The starting design was a 69-residue miniprotein with three helices, modelled against a DUF3806 domain-containing protein from Andreprevotia lacus. All structures and binding outcomes described here were computed, and none was measured.

Target sequence: MTEQKMDRTPVTAERIEQILANVELLKELIREELDVQLRFDLESVEWLDGYIERRHLEGDTAKWDGTISVIGSFLGECIRHQIGGDWYWWDDNLGIFFNEGDAVFPFNKLRKQLENGRDGGDSILDLYRTTLVIMRHRQSTQRSAPTPRAPAPAPAPKAPAPSNNWFSNFKGAGKFGG

Starting design: DDDDDDAFEQLYEMLKRNGGKFTPKTRKYAKRQLRELKKQEKNNEDFKFDKKIIKEVIKLLEKLLKKNE

This is the structural model for those sequences.
């Protein structure tokens, strides 16, 4: 039986800290600005899908890199907490790998939804639900399936309120977020 | 909401046992999932799984949708 193998590289501790800081930033901003409490659950991914769709319809591309970086971090963490997997680099893409051959790339799907919208067939909610279906199916066909449910342990150090360039057009977000 | 969670769990249980009847919401969800899987099978930049397992889930979804026509 041929298994797909991807030449992946673990992300650095610095990159993990950036991802976790982005998650906390997103939670705080959305709670304060919109009175919505994001959690690692399907309902929150559904809410974010709508948020991204509205950003697609506005077409303000100057803000997309920051949006991709912050919301993609949350989506990937949501997958890690609810489904499993760990962060890796593959071919300059940041993704969640469930093993050496199975991975999803939240930043890429998020960018596609911004570009194409739901009408163009791209939705982060569809990515999330499809990942759940695939991974649950794989687990049900593997009788002695391992359960790598270990979340990343280190609590993110509290940085001063970062000068988040979410609404500015700094290109660094693309390098760090995917 | 709770209805979205129920539709996902219903779909998962139907896939697992290869049977059952859709509610209208779960049928809509199953069709959406099928479209996404077929798109990912053709273009896998953001969704890379063994094509064998993707084809298995596609087959199961198509079978369930046909049985529920």
């Amino acid at each position: 039986m041929t298994e797909q193998k991807m030449d992946r590289t673990p992300v650095t501790a610095e990159r993990i800290e950036q991802i976790l800081a982005n998650v906390e930033l997103l939670k705080e901003l959305i709670r304060e600005e919109l009175d919505v409490q994001l959690r690692f659950d399907l309902e929150s991914v559904e809410w974010l899908d709508g948020y991204i769709e509205r950003r697609h319809l506005e077409g303000d591309t100057a803000k997309w890199d920051g949006t991709i970086s912050v919301i993609g971090s949350f989506l990937g963490e949501c997958i890690r907490h609810q489904i499993g997997g760990d962060w890796y680099w593959w071919d300059d893409n940041l993704g969640i790998f469930f093993n050496e051959g199975d991975a999803v790339f939240p930043f890429n799907k998020l960018r596609k939804q911004l570009e194409n919208g739901r009408d163009g067939g791209d939705s982060i909610l569809d990515l999330y639900r499809t990942t759940l279906v695939i991974m649950r199916h794989r687990q049900s066909t593997q009788r002695s399936a391992p359960t790598p449910r270990a979340p990343a342990p280190a609590p993110a150090p509290k940085a001063p309120a970062p000068s988040n360039n979410w609404f500015s057009n700094f290109k660094g977000a693309g390098k760090f977020g995917g | 909401d709770d209805d979205d969670d129920d539709a996902f769990e219903q779909l998962y249980e139907m896939l697992k046992r290869n049977g059952g009847k859709f509610t209208p919401k779960t049928r809509k969800y199953a069709k959406r999932q099928l479209r996404e899987l077929k798109k990912q099978e053709k273009n896998n930049e953001d969704f890379k799984f063994d094509k064998k397992i993707i084809k298995e889930v596609i087959k199961l979804l198509e079978k369930l949708l046909k049985k529920n026509e």

The binder's helices lay against the target's helical stretch from D126 to R138. Between its second and third helices, a loop formed backbone hydrogen bonds with target D102, A103 and F105. In that loop, D46 paired with target K109 and K112, while F47 and F49 rested on a largely hydrophobic surface that included target V104 and I134.

## Variant 1

K to L at position 52 and E to N at position 56 came out behind the starting design in the prediction. Position 52 had no stable contact with either side chain. E56 had hydrogen bonded to target H137, which the shorter N56 only grazed, a possible source of the loss.

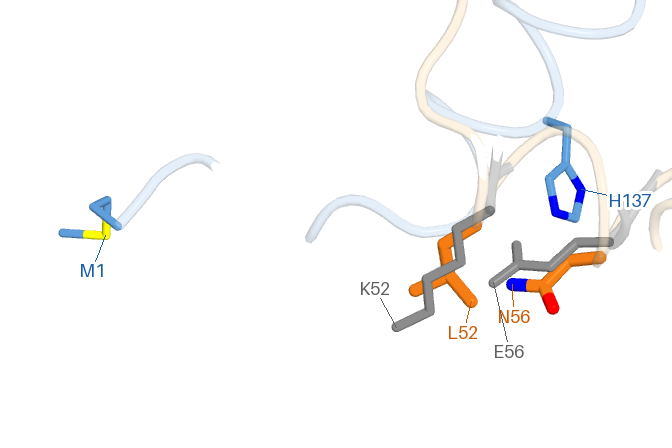
Positions 52 (K to L) and 56 (E to N) with target M1 and H137, with old side chains in gray, new ones in orange and target residues in blue. The close-ups each come from a single predicted structure, whose polar contacts are dashed; only those that persist from model to model count as bonds in the text.

## Variant 2

E to T at position 36 scored level with the starting design and was not kept. T36 gave up a salt bridge to target K109 but also removed a negative charge beside target D126, so the effects may have cancelled.

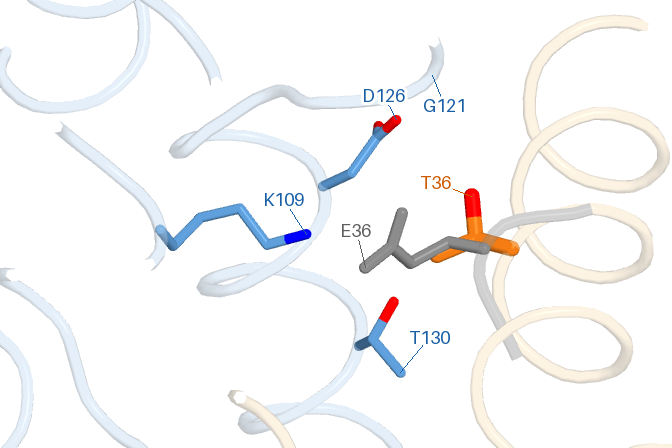
E to T at position 36, with target K109, D126 and T130.

## Variant 3

D to Y at position 1, E to K at 36, N to H at 43 and E to L at 56 together gave a large predicted loss. The binder could not be placed reliably, so its contacts offered no explanation.

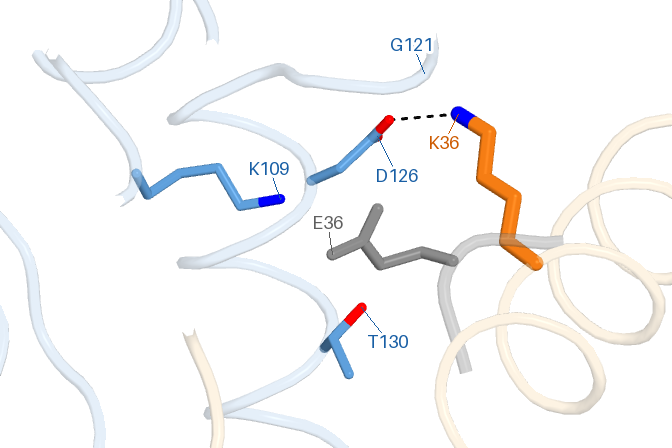
E to K at position 36, with target K109, D126 and T130.

## Variant 4

F to L at position 8, R to L at 32, Q to A at 33 and D to N at 46 scored below the starting design. L8 met target L42 and R129 instead of L132 and V133, L32 made little contact, and A33 lost the hydrogen bond to target T130. Neutral N46 kept its backbone bond to target F105 but lost the salt bridges to K109 and K112. Any of these could have contributed.

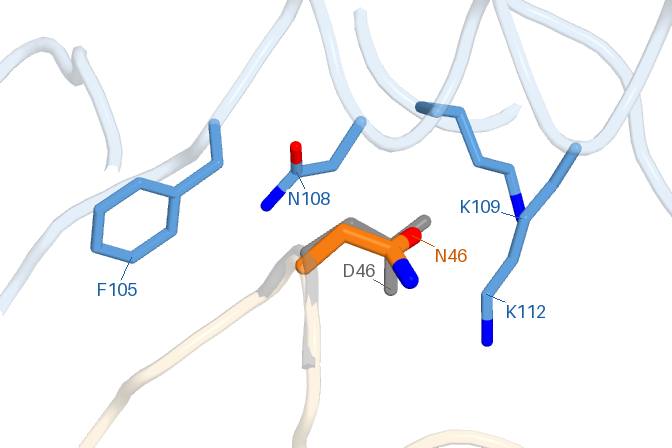
D to N at position 46, with target F105, K109 and K112.

## Variant 5

Q to V at position 40 came out ahead in the prediction and became the best design so far. Q40 had brushed target K109, and V40 was just as loosely associated with target T130, so the contacts did not account for the gain.

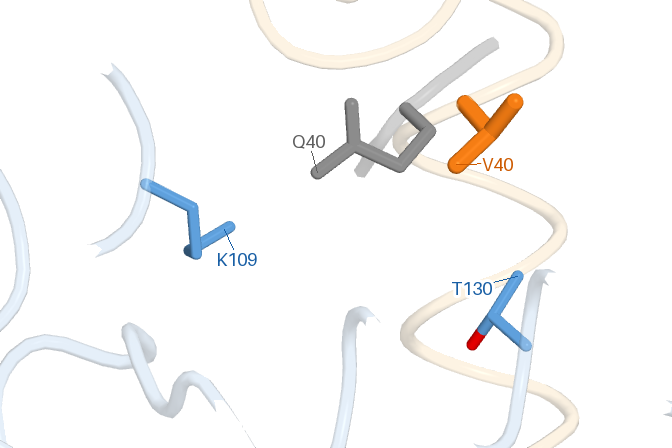
Q to V at position 40, with target K109 and T130.

## Variant 6

L to D at position 15, D to V at 50, K to H at 52 and V to I at 57 scored far below the best design so far. I57 added packing on target V133 and I134, but D15 lost a light contact with V133 and H52 had no lasting partner. V50 leaned on target D102 without the earlier backbone hydrogen bond, which may have loosened the loop.

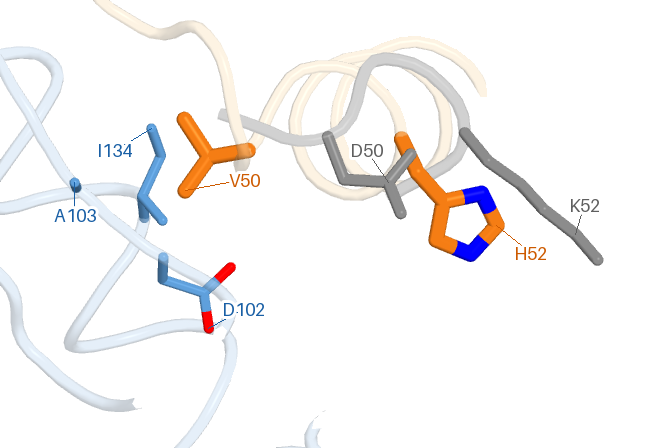
D to V at position 50 and K to H at 52, with target D102, A103 and I134 and the old binder superimposed on the new pose.

## Variant 7

A variant with F to Q at position 8, Y to Q at 12, L to F at 37 and E to K at 45 came out behind in the prediction. Q8 retained only target L42 from the patch that the ring had covered, and K45 lost the salt bridge to target K112. These losses apparently outweighed Q12's hydrogen bond to target R136 and F37's broader packing on target T130, V133 and I134.

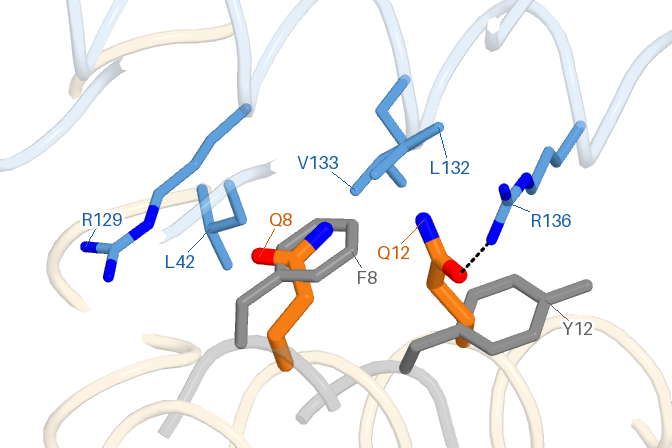
F to Q at position 8 and Y to Q at 12, with target L42, R129, L132, V133 and R136.

## Variant 8

E to H at position 36, V to S at 40, E to T at 56 and L to S at 60 fell far behind in the prediction. The mutations removed E56, a hydrogen-bond partner of target H137, but no dependable pose emerged from which to trace a cause.

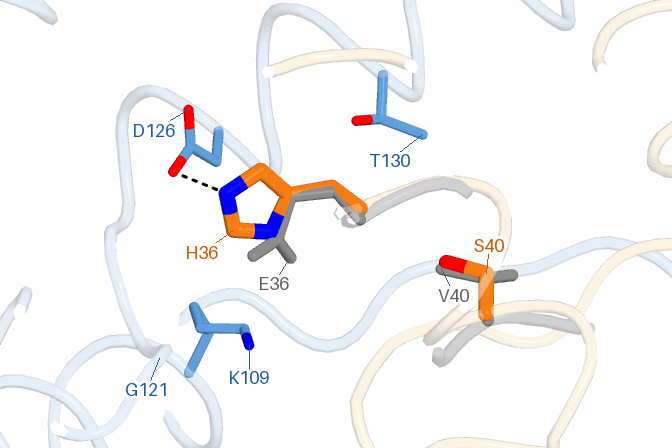
E to H at position 36 and V to S at 40, with target K109, D126 and T130.

## Variant 9

K to F at position 52 left the prediction essentially unchanged and was not kept. K52 had only skimmed target M1 and the ring found no stable partner, suggesting that this position lay outside the working interface.

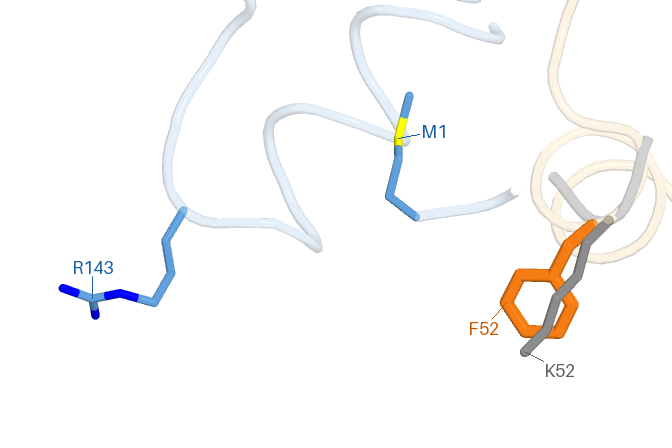
K to F at position 52, with target M1 and R143.

## Variant 10

D to S at position 1 with L to E at 60 produced a large predicted gain, and both were carried forward. S1 removed a negative charge near target E46. Where L60 had hardly reached target H137, E60 hydrogen bonded to it and formed a salt bridge with target R136. Binder L15 and K16 also settled against R136, and binder D5 paired with target R129. Better charge matching was a plausible reason, although neither mutation was tested alone.

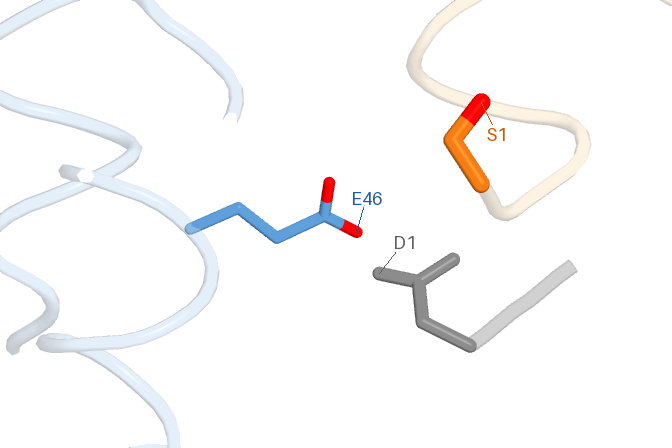
D to S at position 1, with target E46 and the old binder overlaid on the new pose.

## Variant 11

F to E at position 47 scored about the same as the best design so far and was not adopted. E47 still lay against target V104 and L127, and traded packing on T130 for a salt bridge to K109. The site therefore appeared not to need an aromatic ring.

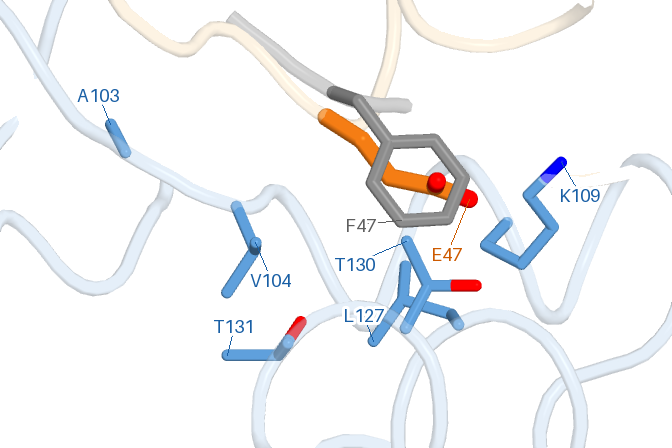
F to E at position 47, with target V104, K109, L127 and T130.

## Variant 12

D to L at position 50 caused a large predicted loss. L50 packed against target F98, D102 and V104, but the backbone hydrogen bond to D102 disappeared, as it had with valine. The binder shifted, with its F8 leaving target L42 for R136 and H137. A hydrophobic side chain here may have drawn the loop out of register.

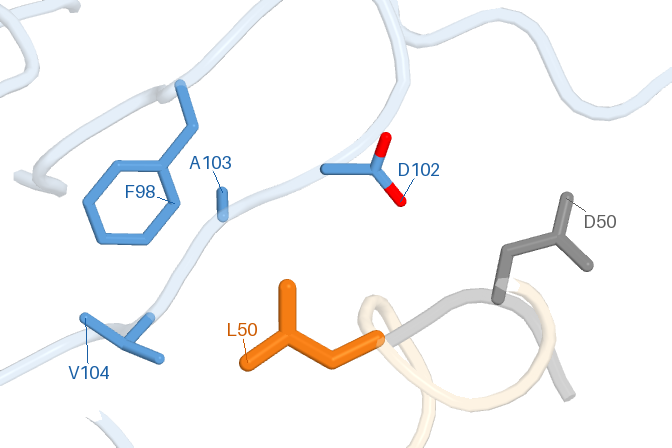
D to L at position 50, with target F98, D102 and V104 and the old binder superimposed on the new pose.

## Variant 13

F to T at position 8, Y to P at 12, F to R at 47 and E to R at 56 scored far below the best design so far. T8 and P12 lost the rings' contacts with target L132, V133 and their neighbours, and proline may also have disturbed the first helix. R47 hydrogen bonded to target T130 but brought positive charge close to K109, while R56 touched target H137 without a hydrogen bond.

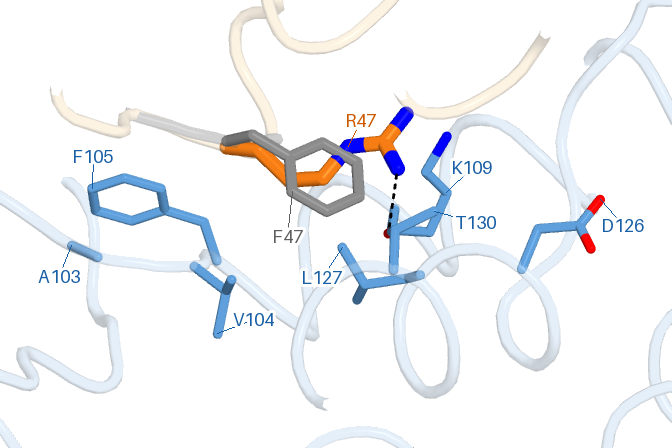
F to R at position 47, with target V104, K109, L127 and T130.

## Variant 14

E to I at position 36, D to E at 46, F to V at 47 and D to K at 50 came out ahead in the prediction, and all were carried forward. I36 packed on target D126 without repelling it. Binder E46 preserved the salt bridges to target K109 and K112 and added contact with N108, while V47 still reached target V104 and L127. K50 kept the backbone bond to target D102, added a salt bridge to it, hydrogen bonded to target N99 and lay against E3. Lysine seemed well suited to this acidic spot, but its contribution was not isolated.

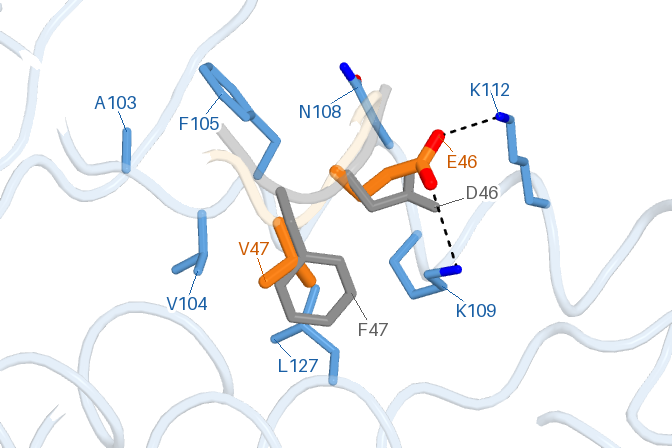
D to E at position 46 and F to V at 47, with target V104, N108, K109, K112 and L127.

## Variant 15

K to F at position 48 brought neither a predicted gain nor a loss, and K48 was retained. Both residues packed on target M6, W90 and F105 and formed backbone hydrogen bonding with A103, so the ring apparently added nothing to what lysine's hydrocarbon stem supplied.

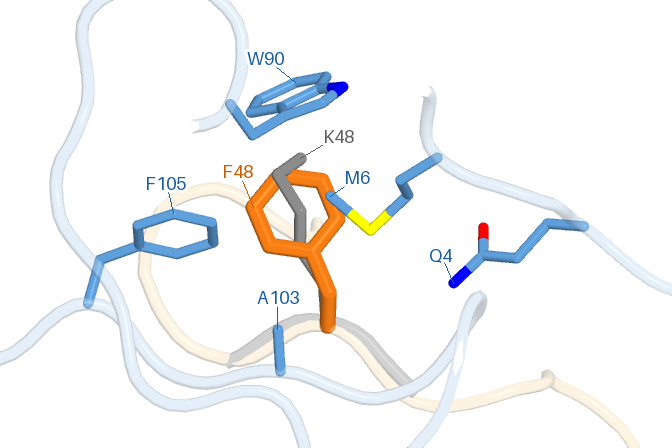
K to F at position 48, with target M6, W90, A103 and F105.

## Variant 16

E to L at position 46 scored below the best design so far. L46 preserved the packing and the backbone bond to target F105 but lost the salt bridges to target K109 and K112, and binder E45 also lost its bridge to K112. In agreement with the earlier asparagine variant, this suggested that negative charge mattered here, despite the nearby target D122.

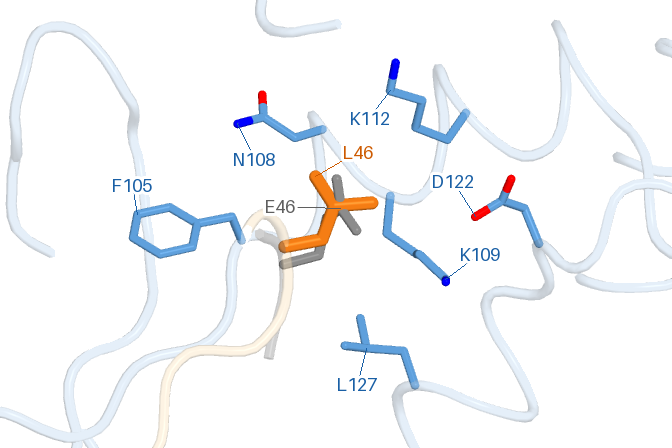
E to L at position 46, with target F105, K109, K112 and D122.

## Final design and target preferences

The best design overall was variant 14, which came out far ahead of the start in the prediction and had a confidently modelled interface. It carried S1, I36, V40, E46, V47, K50 and E60 as its mutations.

Final design: SDDDDDAFEQLYEMLKRNGGKFTPKTRKYAKRQLRILKKVEKNNEEVKFKKKIIKEVIKELEKLLKKNE

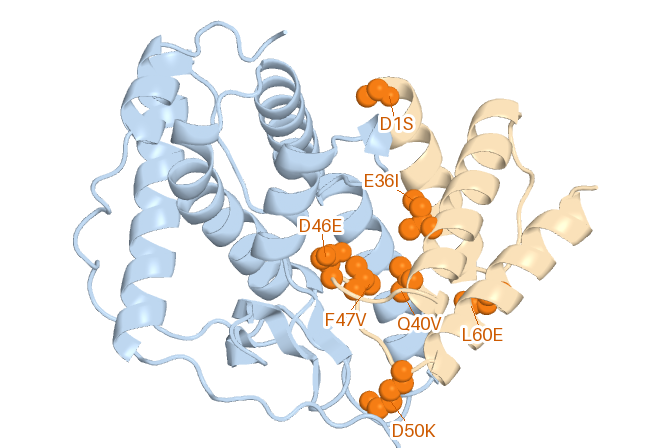
The final complex, with the target in pale blue, the binder in pale orange and side chains that differ from the start as orange spheres.

The predictions favored a binder loop held by backbone hydrogen bonds to target D102, A103 and F105. They favored an acidic residue at position 46, facing target K109 and K112, and a polar one at 50, where lysine could pair with target D102. Position 47 tolerated F, E or V, and 48 accepted K or F. Binder F49 covered target F98, V104, I134 and M135 but was never varied.

On the helices, the preferred designs had aromatic residues at positions 8 and 12 over target L132 and V133, and glutamates at 56 and 60 facing target H137 and R136. They also had uncharged residues at 1 and 36, near target E46 and D126. This evidence came largely from combined mutations, whereas valine at 40 helped on its own for no evident reason.

The clearest changes to avoid were a hydrophobic residue at position 50 and loss of the negative charge at 46. With less certainty, the predictions also disfavored removing the first helix's rings or replacing E56.